The target is a DNA-binding MarR family transcriptional regulator from Hyphomicrobiales.

Target sequence: MYKLTDSVPYLLNRAGVRIAEVFAQRIAEDDLSVAMYRVLAMLKERRESTLGDLADVVSVEISTLSRLVGTLAKRKLVSRTRPEDNGRIVIVRLTPQGEALTERLMPLAVELERTAVHGMSAEEVAALKNALRRMHSNLPAISAKGKVAG

Starting nanobody, numbered sequentially along the chain: QVQLVESGGGVVQPGRSLRLSCAASGSTKSIASMGWYRQAPGKQRELVASIYIETKYTNYADSVKGRFTISRDNSKNTMYLQMNSLKPEDTAVYYCYAEVKIRSEDDDEDLIRYWGQGTQVTVSS

All structures and binding effects here come from computation rather than measurement.

## Design 1: Position 111

What does Leu111→Ile do in the binder's CDR3 loop?

Result: The design ranks far lower, and Leu111 stays. This leucine rests against target Thr81, while its backbone hydrogen-bonds to the backbone of target Arg80 and Arg82, pairing CDR3 with a target strand. With isoleucine, no reliable binding arrangement is predicted. Branching closer to the backbone may fit poorly here, though the contacts cannot establish that.

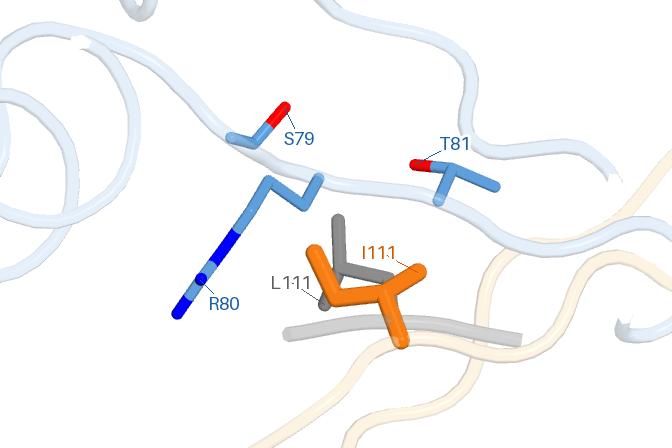
Leu111→Ile near target Ser79, Arg80 and Thr81, with the old side chain gray, the new one orange and target residues blue. Here and below, any dashes link polar atoms that lie close in one sampled model; the text counts only contacts that most of the models share.

## Design 2: Positions 33 and 114

How do Ser33→Gly in CDR1 and Tyr114→Phe in CDR3 fare together?

Result: The modelled interaction gets weaker, so neither is kept. Phe114 lies against target Glu84 as tyrosine did, but Gly33 loses serine's faint contact with target Arg93. Hydrogen bonds from binder Tyr52 to target Arg93 and from the binder's Tyr60 backbone to target Arg47 also disappear. Either mutation could be responsible.

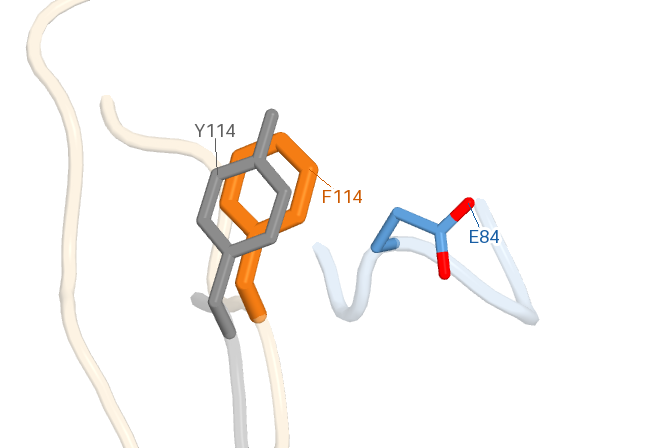
Tyr114→Phe beside target Glu84.

## Design 3: Positions 59 and 99

What follows from Asn59→Asp in CDR2 with Glu99→Asp in CDR3?

Result: This pair ranks higher and becomes the best design so far. Asn59 only grazed target Arg47, whereas negatively charged Asp59 forms a salt bridge with it. Binder Leu47 also gains contacts with target Arg47 and Glu48.

The shorter Asp99 gives up glutamate's hydrogen bond to target Thr81 and salt bridge to target Arg93. Binder Tyr52 loses its bond to Arg93 too, and binder Tyr60 and Asp62 lose theirs to target Arg47. The new salt bridge plausibly helps, but neither mutation is tested alone.

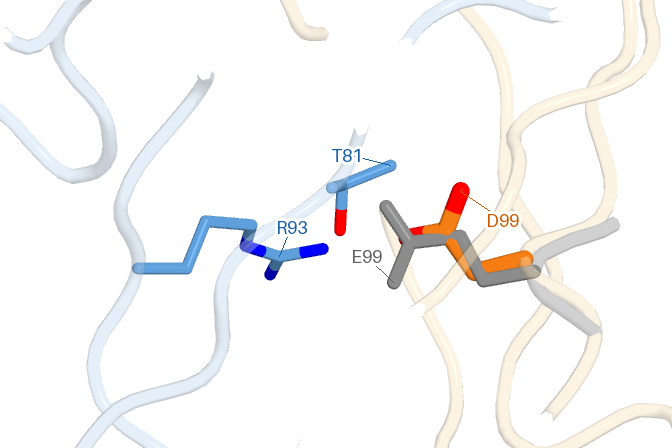
Glu99→Asp near target Thr81 and Arg93.

## Design 4: Positions 59 and 99 again

How does the binder respond to Asp59→Glu and Asp99→Tyr?

Result: Its rank falls sharply, and both aspartates remain. The complex is too uncertain for new contacts to be read. Glutamate keeps the charge that paired with target Arg47 but adds length, while tyrosine puts a bulky, neutral ring where Asp99 lightly met target Thr81 and Arg93. Crowding at either site is possible.

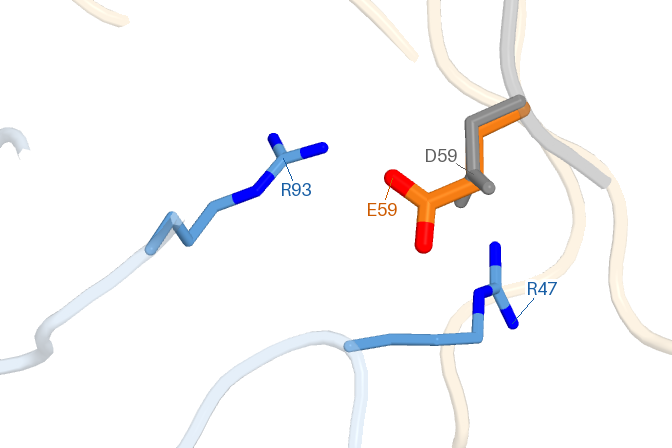
Asp59→Glu laid onto the earlier design's pose, with target Arg47 and Arg93.

## Design 5: Position 112

What is the effect of Ile112→Gly in CDR3?

Result: A weaker modelled interaction leaves Ile112 in place. Isoleucine sits against target Glu84, while glycine only brushes target Thr81 and Arg82. Binder Asp99 gains a salt bridge to target Arg93, but this apparently cannot offset the lost packing and glycine's extra flexibility.

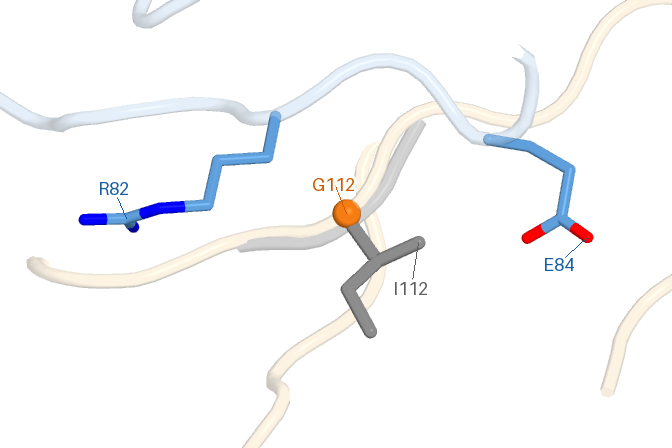
Ile112→Gly near target Arg82 and Glu84.

## Design 6: Position 109

Where does Glu109→Trp in CDR3 leave the design?

Result: It ranks about the same, and Glu109 is retained. Both residues contact target Lys76 and hydrogen-bond backbone to backbone with target Arg80. Tryptophan also reaches target Ser79 and Thr95, so a large ring appears to fit, but the added surface brings no clear predicted benefit.

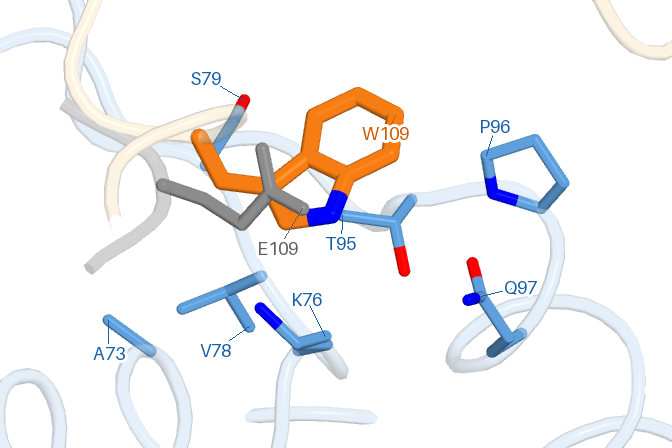
Glu109→Trp among target Lys76, Ser79, Thr95 and their neighbours.

## Design 7: Positions 99 and 109

What happens with Asp99→Lys and Glu109→Asn?

Result: The pair ranks much lower and is dropped. No dependable pose emerges. Lysine would bring a positive charge near target Arg93, and asparagine removes a negative one beside target Lys76. Since position 109 tolerates uncharged tryptophan, repulsion at 99 is the likelier cause, though this is unproven.

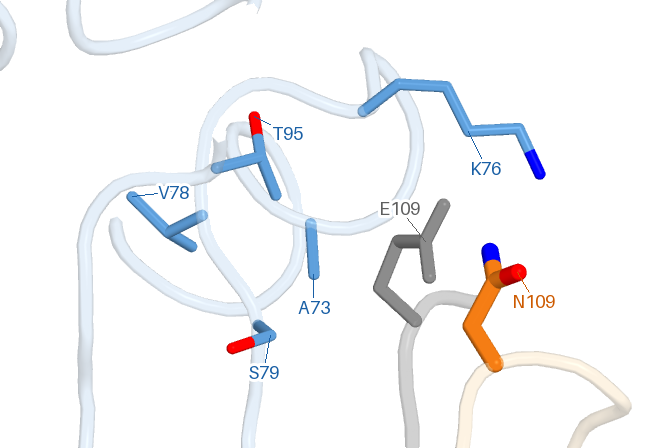
Glu109→Asn laid onto the earlier design's pose, near target Lys76, Ser79 and Thr95.

## Design 8: Positions 109 and 110

What comes of Glu109→Pro with Asp110→Lys in CDR3?

Result: The modelled interaction gets far weaker, and both are discarded. The binder has no trustworthy placement. Proline constrains the backbone and lacks an amide hydrogen, which could disturb the pairing of position 109 with target Arg80. Lysine replaces Asp110's salt bridge to that same arginine with a potentially repelling charge.

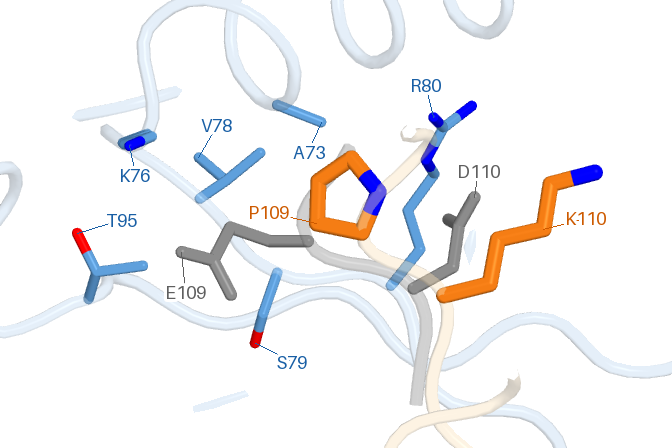
Glu109→Pro and Asp110→Lys near target Lys76, Ser79 and Arg80.

## Design 9: Position 52

How does Tyr52→Trp in CDR2 compare with the best design so far?

Result: The modelled interaction gets stronger, and Trp52 is carried forward. Tyrosine touched target Pro96 and hydrogen-bonded to the backbone of target Leu94. Tryptophan gives up that bond but spreads its larger ring across target Arg93, Thr95 and Pro96. Arg93 also gains a hydrogen bond from binder Ser33 and a salt bridge from binder Asp99. Broad aromatic coverage seems to suit this patch better than the hydroxyl's bond.

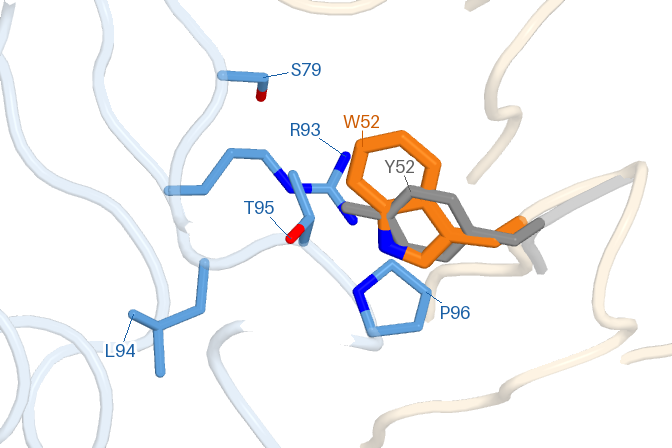
Tyr52→Trp with target Arg93, Leu94, Thr95 and Pro96.

## Design 10: Position 99

With Trp52 present, what does Asp99→Thr do?

Result: Threonine ranks lower, so Asp99 stays. Aspartate now nestles against target Thr81 and forms a salt bridge with target Arg93, while neutral threonine only skims Thr81. Binder Ser33 and Trp52 lose their Arg93 contacts as well, although binder Tyr37 gains packing with target Glu48. This suggests that the negative charge holds Arg93 where its other partners can reach it.

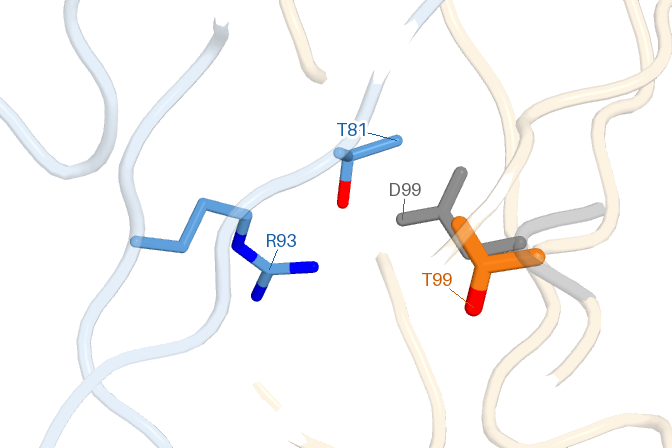
Asp99→Thr beside target Thr81 and Arg93.

## Design 11: Positions 108 and 114

How do Asp108→Tyr and Tyr114→Asn in CDR3 affect the ranking?

Result: The design ranks lower and is set aside. Asp108 hardly reached target Ser79, and its replacement leans on target Thr95. The smaller Asn114, however, loses most of tyrosine's contact with target Glu84. Nearby contacts shift too, with binder Tyr60 replacing binder Leu47 in hydrogen-bonding to target Arg47. Losing the ring at 114 may matter, but the mutations cannot be separated.

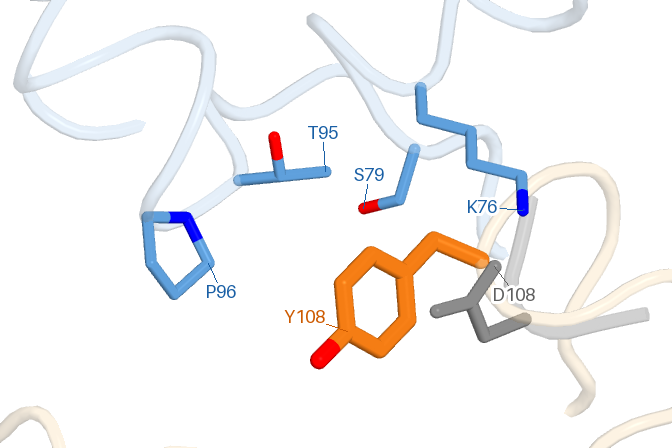
Asp108→Tyr near target Lys76, Ser79, Thr95 and Pro96.

## Design 12: Positions 57 and 97

What about Tyr57→Thr in CDR2 with Tyr97→Asn at the base of CDR3?

Result: The modelled interaction strengthens, making this the best design so far. Thr57 still touches target Pro96 but loses tyrosine's packing and hydrogen bond with target Glu99. Asn97 makes no lasting target contact, whereas Tyr97 hydrogen-bonded to target Arg93.

Elsewhere, binder Tyr60 and Asp62 regain their bonds to target Arg47, while binder Leu47 and Ser50 lose contacts. Smaller side chains may let the binder settle differently, but the contacts do not clearly explain the gain.

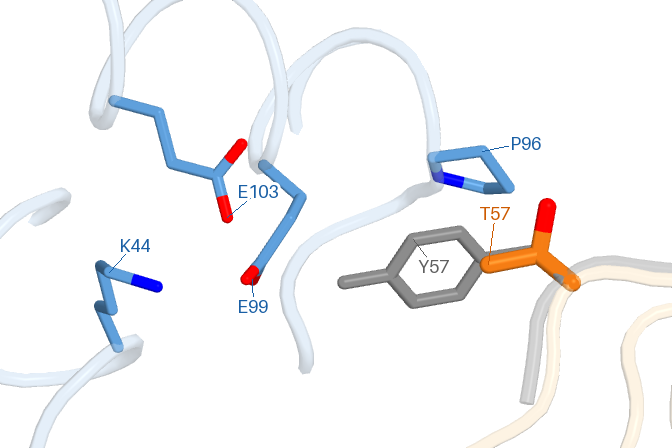
Tyr57→Thr near target Pro96 and Glu99.

## Design 13: Positions 33 and 111

What do Ser33→Asp and Leu111→Asp do together?

Result: They rank lower, and neither is adopted. Asp33 turns serine's hydrogen bond with target Arg93 into a salt bridge. Asp111 keeps leucine's backbone bonds and contact with target Thr81, and binder Asp110 adds a salt bridge to target Arg82. However, binder Glu109 loses its backbone bond to target Arg80, and binder Thr55 leaves target Pro96. These losses, or the cost of shielding new charges from water, may outweigh the gains.

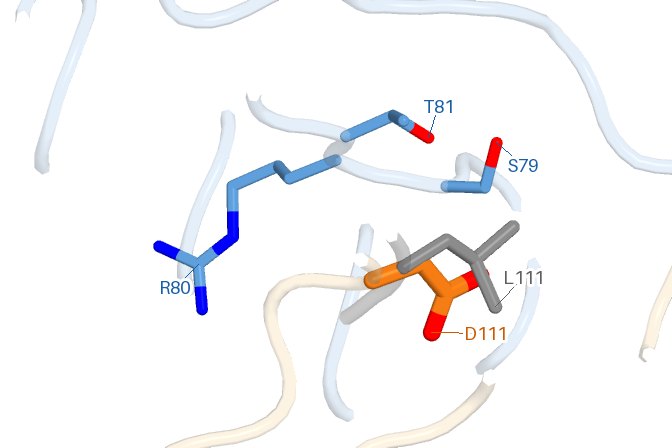
Leu111→Asp near target Ser79, Arg80 and Thr81.

## Design 14: Position 28

What is the outcome of Thr28→Gly in CDR1?

Result: The rank is essentially unchanged, and Thr28 stays. Neither residue makes a consistent contact with the target, which probably explains why the side chain matters so little.

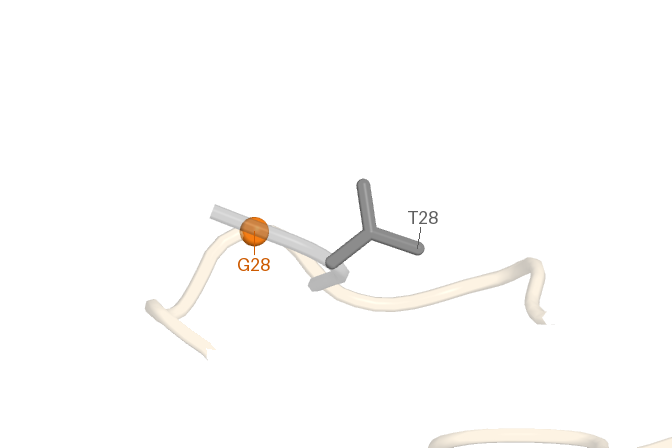
Thr28→Gly with the old binder laid onto the new pose and no target residue close enough to draw.

## Design 15: Positions 109 and 113

How does the design fare with Glu109→Tyr and Arg113→Tyr in CDR3?

Result: It ranks far lower, so both are rejected. The backbone bonds survive, but salt bridges from Glu109 to target Lys76 (present in the best design so far) and from Arg113 to target Glu48 vanish. Tyr109 instead meets target Ser79 and Thr95, and Tyr113 meets target Thr81, Pro83 and Ile91. Binder Ser33 and Trp52 also lose hold of target Arg93. Given the earlier tolerance of Trp109, losing Arg113 may be the larger cost, although the surrounding binder has since changed.

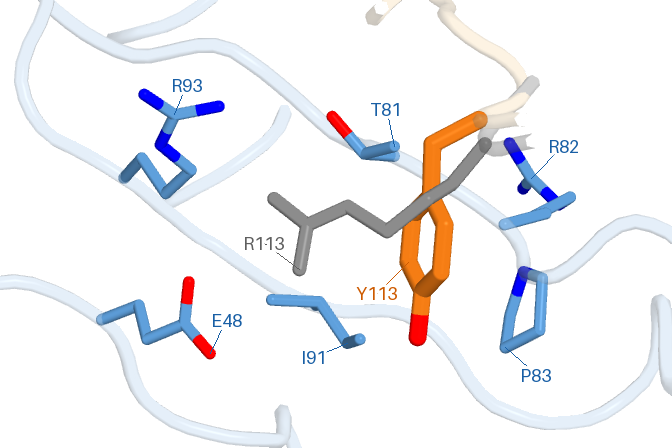
Arg113→Tyr among target Glu48, Thr81, Pro83, Ile91 and Arg93.

## Design 16: Positions 50 and 113

What follows from Ser50→Trp in CDR2 and Arg113→Trp?

Result: The modelled interaction weakens greatly, and neither is kept. No credible complex is predicted. Tryptophan could crowd target Arg93, which the small Ser50 only just reaches, and at 113 it cannot reproduce arginine's salt bridge to target Glu48. Either could be at fault.

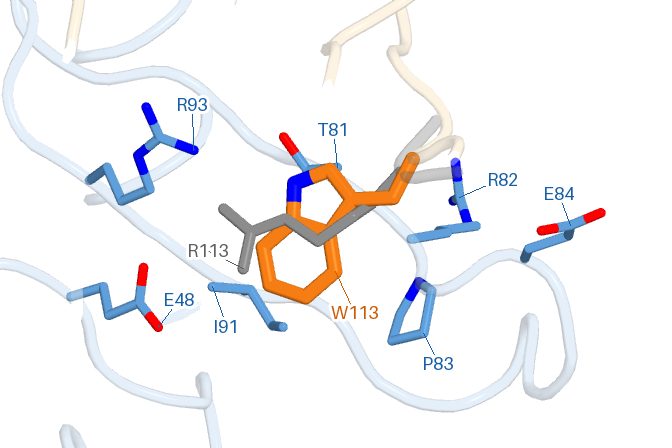
Arg113→Trp near target Glu48, Thr81, Pro83 and Arg93.

## What this target wants

Design 12 is the overall best, ranking far higher than the start with a confidently predicted interface. It carries Tyr52→Trp, Tyr57→Thr, Asn59→Asp, Tyr97→Asn and Glu99→Asp.

Final sequence: QVQLVESGGGVVQPGRSLRLSCAASGSTKSIASMGWYRQAPGKQRELVASIWIETKTTDYADSVKGRFTISRDNSKNTMYLQMNSLKPEDTAVYYCNADVKIRSEDDDEDLIRYWGQGTQVTVSS

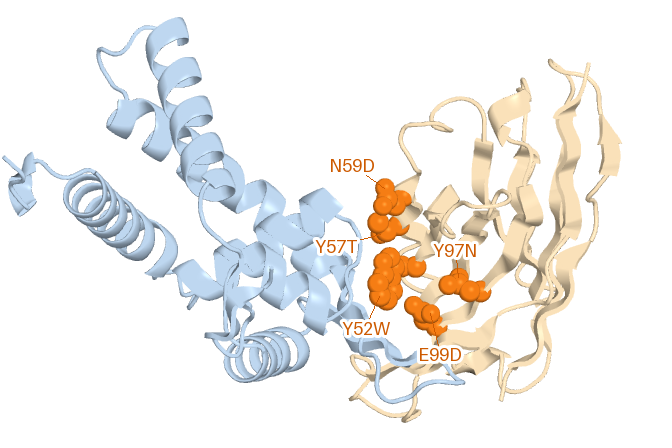
The whole final complex, with the target pale blue, the binder pale orange and side chains that differ from the start as orange spheres.

The predictions favor a CDR3 whose backbone, at binder positions 109, 111 and 113, pairs with target Arg80, Arg82 and Glu84. Along it they favor Leu111 against target Thr81, and Ile112 and probably Tyr114 against target Glu84. Binder Trp52 covers target Arg93, Thr95 and Pro96, while smaller residues at 57 and 97 are favored as a pair.

The preferred charges complement the target's: binder Asp59 and Asp62 face target Arg47, Asp99 faces target Arg93, Asp110 faces target Arg80, and Arg113 faces target Glu48. Binder Asp108 and Glu109 pair with target Lys76, though 109 appears more tolerant.

Single mutations argue against isoleucine at binder position 111, glycine at 112 and threonine at 99. Paired mutations suggest, less certainly, avoiding lysine at 99 or 110, proline at 109, and bulky rings at 50, 99 or 113.